# Nanobody substitutions against an SRPBCC family protein

The target was an SRPBCC family protein: MPYTVEVTKTFNYPYIDVYKSLYLSVEAMKGKILVHDPDNQRFEAQMDKKLYGKYLGDRSRLEISFDTESEEQTALLITAYPVNPIGQKLMFGARKGVIPRVLEALQTEMESRLEKE

The starting nanobody, numbered sequentially along its chain, was: QVQLVESGGGLVQAGGSLRLSCAASRRSRYTFYMAWFRQAPGKEREFVAKIYTIGDTTTYGDSVKGRFTISRDKGKNTVYLQMDSLKPEDTAVYYCAAIEYYGLSGGIRSKVYWGQGTQVTVSS

Predicted starting complex, target first:
Amino acid sequence: MPYTVEVTKTFNYPYIDVYKSLYLSVEAMKGKILVHDPDNQRFEAQMDKKLYGKYLGDRSRLEISFDTESEEQTALLITAYPVNPIGQKLMFGARKGVIPRVLEALQTEMESRLEKE
Amino acid sequence: QVQLVESGGGLVQAGGSLRLSCAASRRSRYTFYMAWFRQAPGKEREFVAKIYTIGDTTTYGDSVKGRFTISRDKGKNTVYLQMDSLKPEDTAVYYCAAIEYYGLSGGIRSKVYWGQGTQVTVSS
């Protein structure tokens, strides 16, 4: 809990488009997909310690669920936290600024893909 | 909206193989996965296999794992079910399904489109 970030990110696109964008964006960021469950609106990934080839800090766990406001609006409910190499949550010693930069990069990746429709 | 047509059913001896096809009339933007189900006389419809349109991930029912393989034709709206090592217990009408998920103000909903079915009969 001390490093856990909970945010909601809304995209003005249908659920399938947002889910696909998330999936492909995590892959492009060299994340490891741990849960791929569109049936239950769940997605989990472990993001790498590097971002675009540069060391960023600790690995991050992303736990994502989905909600919709309309056929054209999909929200990601994101819980993010730093982890060690075997996926255990860090309770202290985590580097500052890692999670915000991962989430910013993810949003940029997703927006770029959604715009290319 | 989406029409599904199965083909490839027939009579086969135990231990044999059969390949089912399911052609969709068009690709739907909302289709998350396509699936095969089956229904034997006097039994409830049973999940057989599914394949997601994102990532091509597959899932199988316990009774068919290791014997059946679901696949998609990239570039066509067609899914296949390769059935190997067939047993008399596999005798059933096999149905193709397309599952859509879409958002509403109250959350995400599903819709299932079914084909007409194709008969598979496995003799002893």

All structures and binding outcomes here were predicted, and none was tested by experiment.

## Asn30, Leu103 and Thr107

The first candidate put asparagine in place of Tyr30 in CDR1, with leucine in place of Gly103 and threonine in place of Gly107 in CDR3. The modelled interaction got much weaker than the starting design's. Tyr30 had only grazed the target, but the glycines had made backbone hydrogen bonds to Glu71 and Thr68 in a target loop. Side chains may have hindered that close approach, though no reliable pose emerged to show it.

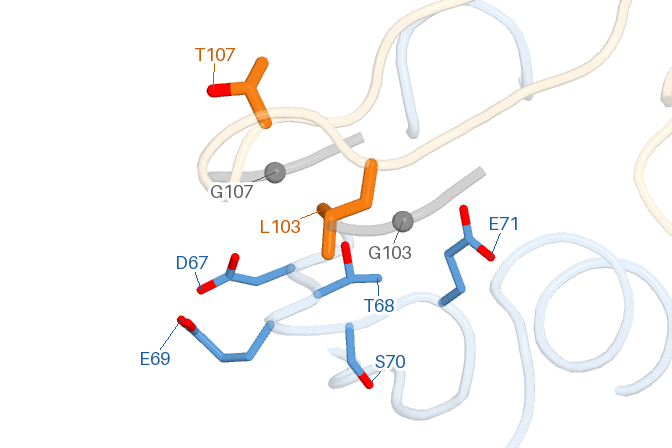
Leucine in place of Gly103 and threonine in place of Gly107 near target Thr68 and Glu71, with old side chains gray, new ones orange and target residues blue. These views use one predicted model apiece and draw its polar contacts as dashes; the text follows the consensus of the predictions, so the two can differ.

## Val53, Asp55 and Arg103

Next came valine in place of Thr53 and aspartate in place of Gly55, both in CDR2, plus arginine in place of Gly103. Predicted binding weakened sharply. The original CDR2 residues had brushed the target's helix at Ile16 and Tyr23. With the new complex uncertain, no single substitution could be blamed.

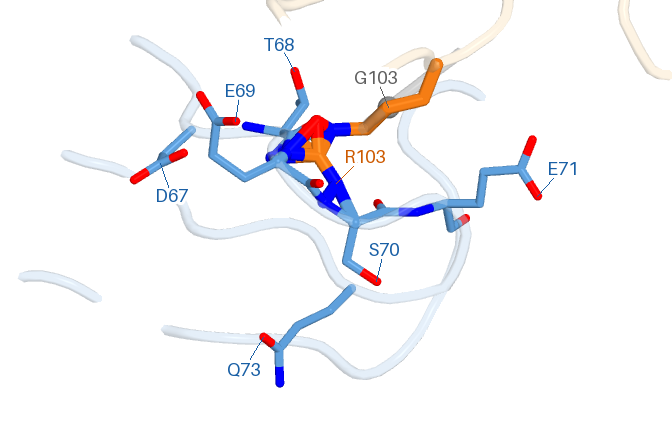
Arginine in place of Gly103, near target Thr68 through Glu71.

## Ala32, Asn105 and His108

Alanine in place of Phe32, asparagine in place of Ser105 and histidine in place of Ile108 were predicted to weaken binding. Ser105 had been peripheral, but Phe32 in CDR1 had covered target Tyr15, Ile16, Tyr19 and Pro38, while Ile108 in CDR3 had met target Tyr15, Gln41, Phe66 and Thr68. Lost hydrophobic packing was a plausible cause, although the pose was unresolved.

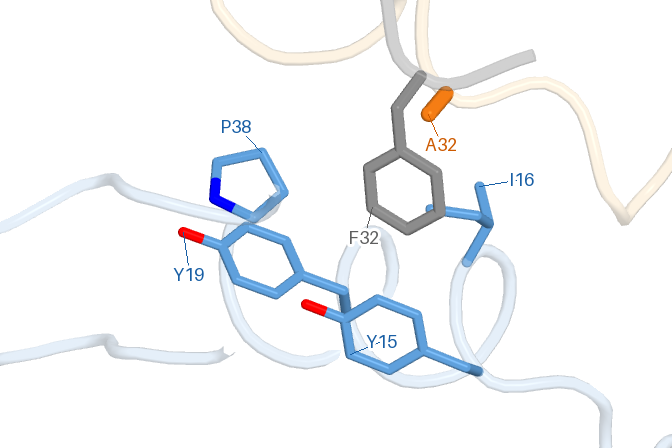
Alanine in place of Phe32, near target Tyr15, Ile16, Tyr19 and Pro38.

## Lys33 and Arg103

With lysine in place of Tyr33 and arginine in place of Gly103, the modelled interaction became far weaker. Tyr33, in CDR1, had rested against the target's loop residue Asp39. Both new positive charges went in at positions facing acidic residues, yet that apparent match produced no convincing complex.

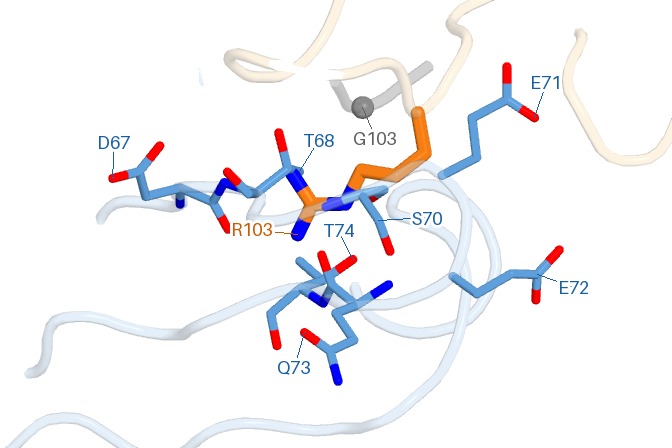
Arginine in place of Gly103, laid onto the earlier pose near target Thr68, Ser70 and Glu71.

## Lys33 and Leu99

Lysine in place of Tyr33 returned, now with leucine in place of Ile99 in CDR3. Binding was predicted to weaken, so the starting design remained the current lead. Ile99 had made no lasting target contact, and the candidate could not be placed reliably, leaving the loss unexplained.

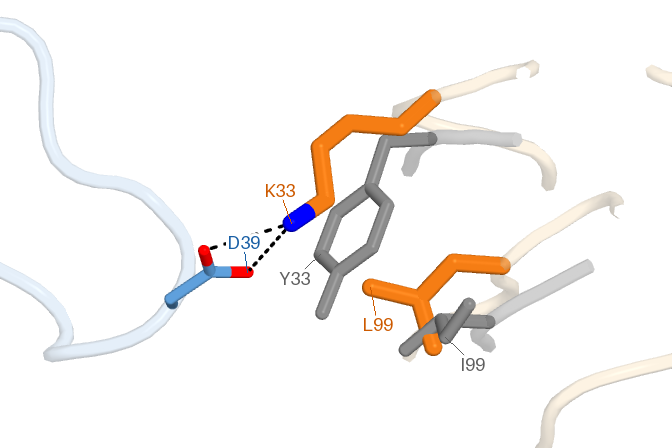
Lysine in place of Tyr33 and leucine in place of Ile99, with target Asp39.

## Lys33, Gln52 and Leu101

This candidate combined lysine in place of Tyr33, glutamine in place of Tyr52 and leucine in place of Tyr101, one in each CDR. The modelled interaction got stronger, and this became the current lead.

All three tyrosines had gathered around target Asp39, with Tyr52 and Tyr101 hydrogen-bonding to it. Now Lys33 formed a salt bridge there, and the one from the binder's Lys50 disappeared. Gln52 lightly touched target His36 and Pro38, and Leu101 packed against that proline. Since Lys33 had also appeared in losing candidates, it may have needed smaller neighbours, but no substitution was tested alone.

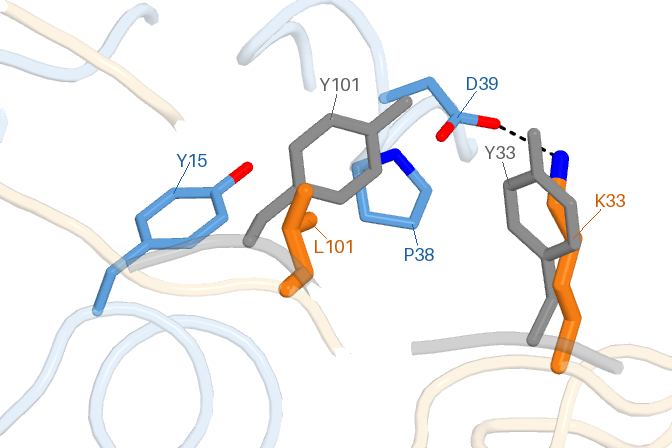
Leucine in place of Tyr101 and lysine in place of Tyr33, near target Tyr15, Pro38 and Asp39.

## Arg103, His105 and Ile112

The current lead then received arginine in place of Gly103, histidine in place of Ser105 and isoleucine in place of Val112, all in CDR3. Predicted binding weakened. Arg103 hydrogen-bonded to the backbone of target Thr68 and Glu69, but the binder's Leu104 lost its hold on that loop, and His105 lost serine's faint contacts. Position 112 made no steady contact either way. The new bonds apparently did not cover the losses.

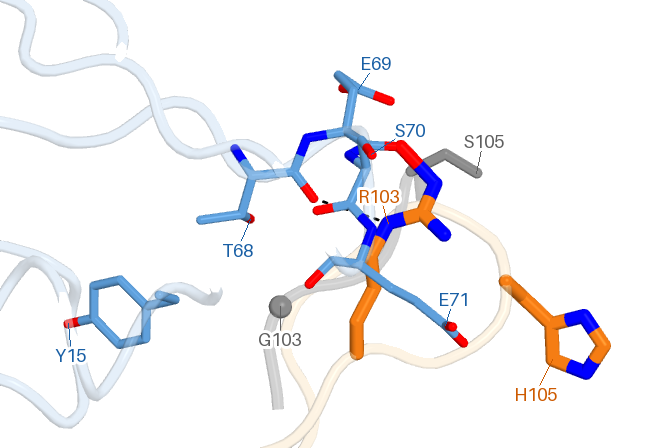
Arginine in place of Gly103 and histidine in place of Ser105, near target Thr68 through Glu71.

## His54 and Tyr55

In CDR2, histidine in place of Ile54 and tyrosine in place of Gly55 were predicted to weaken binding greatly. Ile54 had nestled among target Ile16, Lys20, Tyr23 and His36, with a backbone hydrogen bond to His36. A polar ring with a bulky neighbour probably fitted that site poorly, though there was no trustworthy pose to inspect.

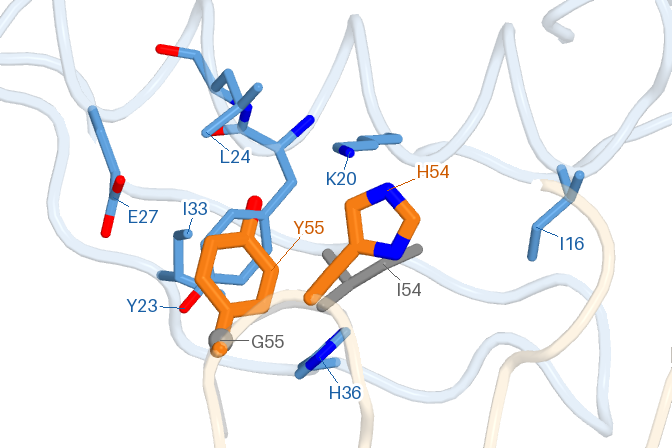
Histidine in place of Ile54 and tyrosine in place of Gly55, laid onto the earlier pose near target Lys20, Tyr23 and His36.

## Gly102 and Val108

Glycine in place of Tyr102 and valine in place of Ile108 gave a weaker modelled interaction. Valine kept isoleucine's packing against target Tyr15 and Gln41, and neither residue at 102 engaged the target steadily. Contacts were even gained elsewhere, so they did not explain the result. Glycine may have made CDR3 too flexible.

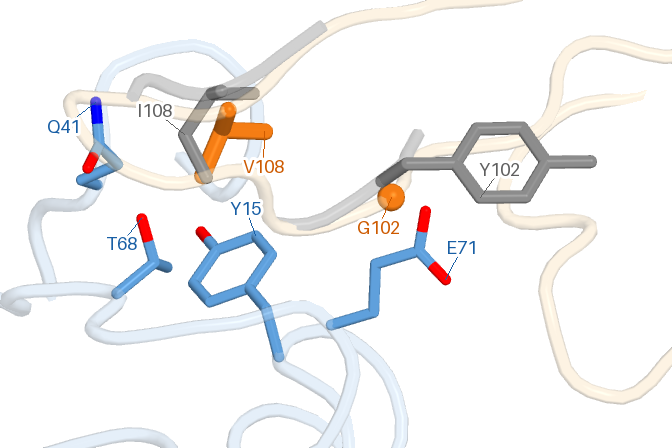
Valine in place of Ile108 and glycine in place of Tyr102, with target Tyr15, Gln41 and Thr68.

## Thr30, Val55 and Ser101

With threonine in place of Tyr30, valine in place of Gly55 and serine in place of Leu101, predicted binding fell steeply. Tyr30 and Gly55 had only skimmed the target, whereas Leu101 had leaned on its Pro38. Small, polar serine might have given up that packing, but the new arrangement was uncertain.

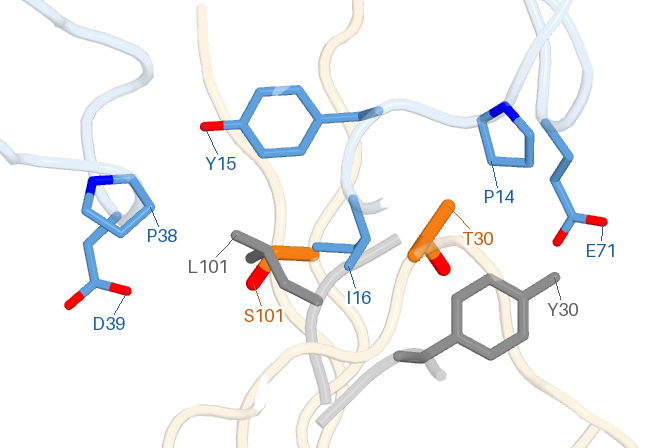
Serine in place of Leu101 and threonine in place of Tyr30, near target Pro14, Ile16 and Pro38.

## Thr32 and Arg103

Threonine in place of Phe32 came together with arginine in place of Gly103. The pair was predicted to strengthen binding and was carried forward.

Phe32 had packed against target Ile16, Pro38 and Asp39. Threonine kept the proline contact and hydrogen-bonded to the aspartate, a natural partner for a hydroxyl. Where Gly103 had bonded to the backbone of target Glu71, Arg103 lay against that residue and bonded to the backbone of Thr68, Glu69 and Ser70. Earlier candidates with Arg103 had all lost, so any benefit from it seemed to depend on the accompanying substitutions.

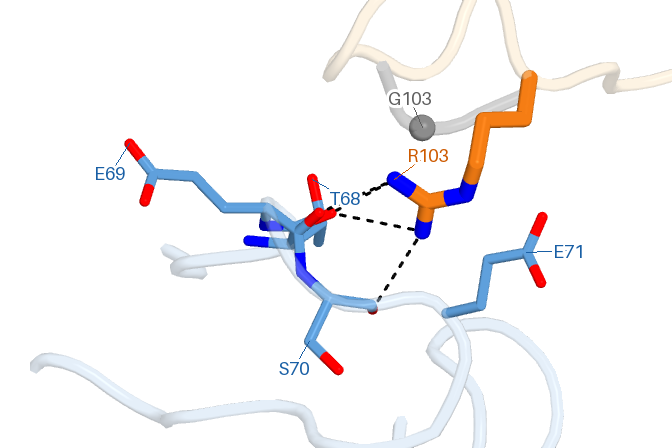
Arginine in place of Gly103 near target Thr68 through Glu71, with the old binder laid onto the new pose.

## Tyr106 and Tyr108

CDR3 next took tyrosine in place of Gly106 and tyrosine in place of Ile108. The modelled interaction grew stronger, making this the current lead.

Gly106 had scarcely reached target Glu69, and the new ring packed against it. Tyr108 kept isoleucine's contacts with target Tyr15 and Thr68. Elsewhere, the binder's Ser110 gained a hydrogen bond to target Asp39, while Arg103 lost its bond to target Ser70. The broader aromatic surfaces may have seated the loop better, though their contributions could not be separated.

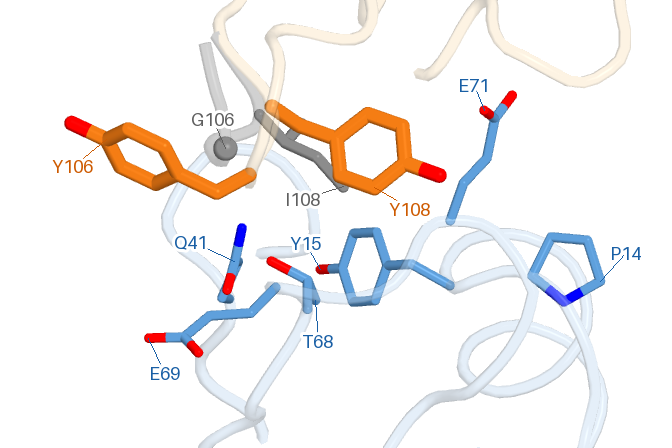
Tyrosines in place of Ile108 and Gly106, near target Tyr15, Thr68 and Glu69.

## Phe101 and Gly106

Phenylalanine in place of Leu101 and glycine in place of Tyr106 left predicted binding far weaker. Leu101 had by now settled against target Tyr15, where a larger ring may have been crowded, and glycine removed the side chain that had met target Glu69. Without a dependable pose, either could have been responsible.

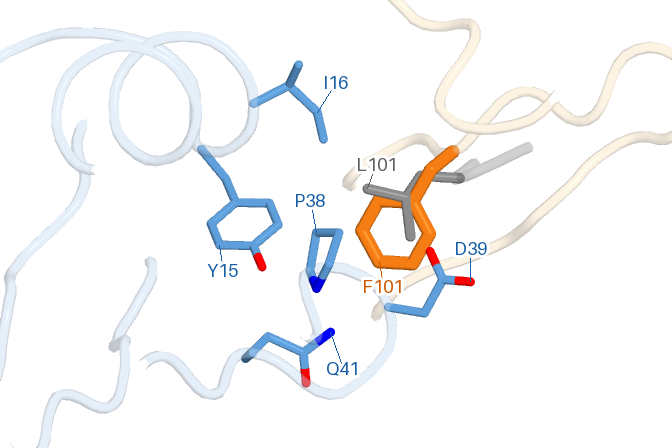
Phenylalanine in place of Leu101, near target Tyr15, Pro38 and Asp39.

## Phe32 and Glu101

Another candidate carried phenylalanine in place of Thr32 and glutamate in place of Leu101. Its modelled interaction was much weaker. Phenylalanine lacked threonine's hydroxyl for bonding to target Asp39, and glutamate swapped a nonpolar contact with target Tyr15 for a negative charge near that aspartate. Repulsion was plausible, but the complex was too uncertain to confirm it.

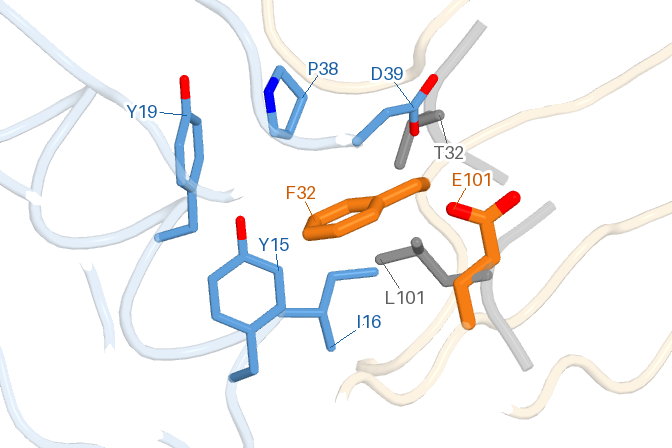
Phenylalanine in place of Thr32 and glutamate in place of Leu101, near target Tyr15, Pro38 and Asp39.

## Leu103, Lys105 and Gln106

Leucine in place of Arg103, lysine in place of Ser105 and glutamine in place of Tyr106 were predicted to weaken binding severely. Leucine, whose side chain cannot donate hydrogen bonds, lost arginine's links to the target backbone and merely brushed Glu71. Neither Lys105 nor Gln106 kept its predecessor's contact with target Glu69. This stretch of CDR3 had largely released the target loop, which probably explained the drop.

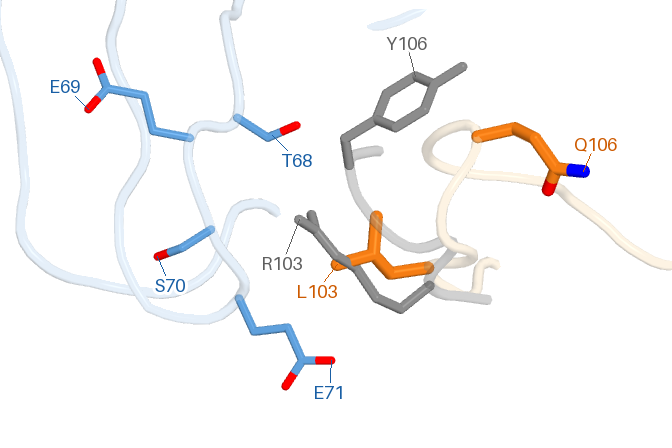
Leucine in place of Arg103 and glutamine in place of Tyr106, with target Thr68 through Glu71.

## Tyr32 and Tyr99

With tyrosine in place of Thr32 and tyrosine in place of Ile99, the modelled interaction got weaker. Tyr32 reproduced threonine's contacts with target Pro38 and Asp39, while Tyr99 lost isoleucine's slight touch on the aspartate. The binder's Lys33 and Ser110 also lost their bonds to Asp39, suggesting that the added bulk disturbed neighbouring residues.

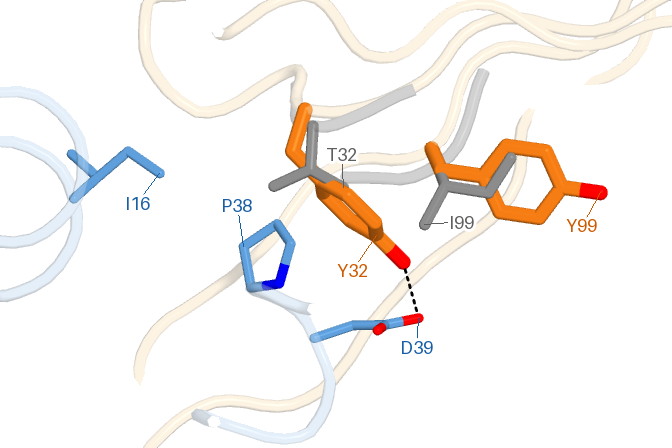
Tyrosines in place of Thr32 and Ile99, with target Ile16, Pro38 and Asp39.

## Phe32 and Leu54

Phenylalanine in place of Thr32 and leucine in place of Ile54 weakened predicted binding by a wide margin. Ile54 had fitted among target Ile16, Tyr19, Lys20, Tyr23 and His36. Leucine is similarly hydrophobic but branches differently, so shape may have mattered, as may the loss of threonine's hydroxyl. No credible pose was available to distinguish these.

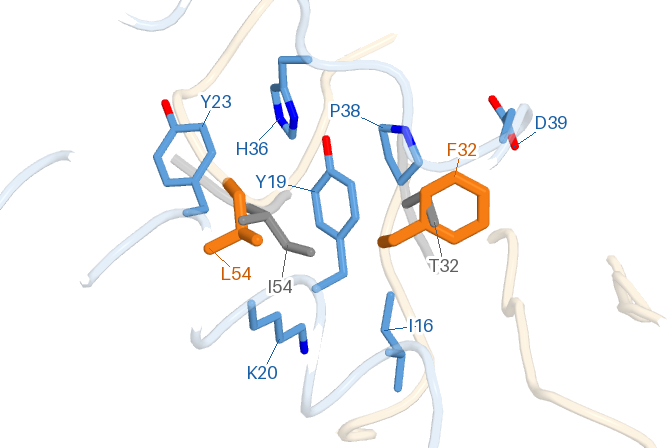
Leucine in place of Ile54 and phenylalanine in place of Thr32, near target Tyr19, Tyr23, His36 and Asp39.

## Phe108 and Lys110

Phenylalanine in place of Tyr108 was paired with lysine in place of Ser110, both in CDR3. The modelled interaction became far weaker. Phe108 stayed against target Tyr15 but traded Thr68 for Gln41. Lys110 only packed against target Asp39, losing serine's hydrogen bond without forming a salt bridge. CDR1 also lost packing on target Ile16 and Pro38, so the disturbance appeared to spread across the interface.

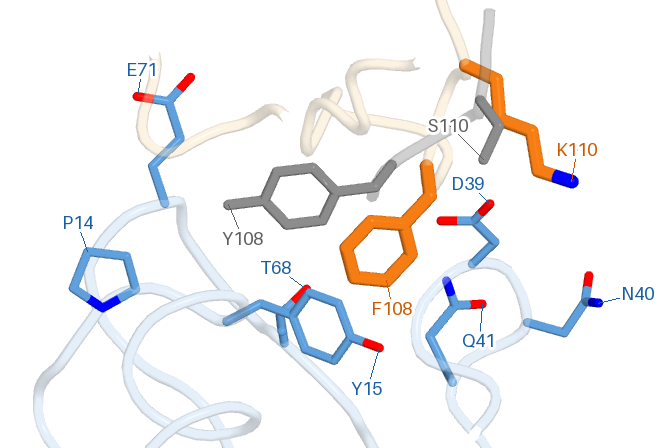
Phenylalanine in place of Tyr108 and lysine in place of Ser110, near target Tyr15, Asp39, Gln41 and Thr68.

## What this target wanted from a binder

The best design was the candidate that introduced Tyr106 and Tyr108, having inherited Thr32, Lys33, Gln52, Leu101 and Arg103. It had a confidently modelled interface and was predicted to bind far more strongly than the starting nanobody.

Its sequence was: QVQLVESGGGLVQAGGSLRLSCAASRRSRYTTKMAWFRQAPGKEREFVAKIQTIGDTTTYGDSVKGRFTISRDKGKNTVYLQMDSLKPEDTAVYYCAAIELYRLSYGYRSKVYWGQGTQVTVSS

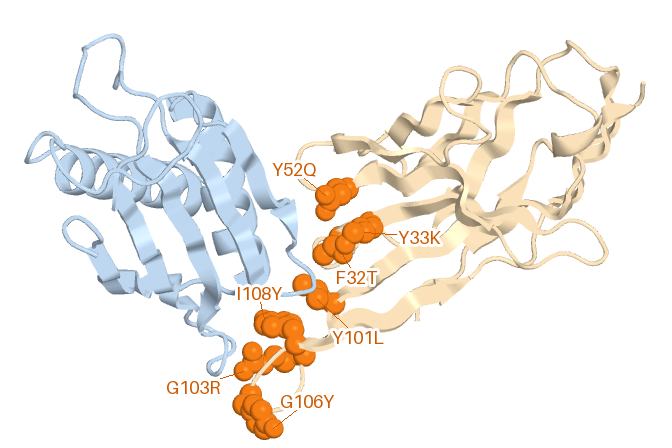
The whole final complex, with the target pale blue, the binder pale orange and side chains that differ from the start as orange spheres.

Around the target's Asp39, the predictions favored a positive charge accompanied by small hydroxyl side chains, supplied by the binder's Lys33, Thr32 and Ser110. Between the target's helix and His36, they favored keeping the branched, hydrophobic Ile54, with polar Gln52 bonding to that histidine's backbone. The binder's Arg29, never varied, formed a salt bridge with target Asp17 and joined Tyr30 against target Ile16.

In CDR3, the favored combination set aliphatic Leu101 and aromatic Tyr108 against target Tyr15. It held the target loop from Thr68 to Glu71 through hydrogen bonds from Arg103 and packing from Tyr106 and Tyr108.

The predictions disfavored candidates that replaced Ile54 or Gly55, returned an aromatic ring to position 32, exchanged Leu101 for a polar, acidic or larger residue, or removed Arg103 or Tyr106. Placing a positive charge near an acidic residue was not enough to strengthen predicted binding. Because every candidate carried several substitutions, these preferences applied most securely to combinations of residues.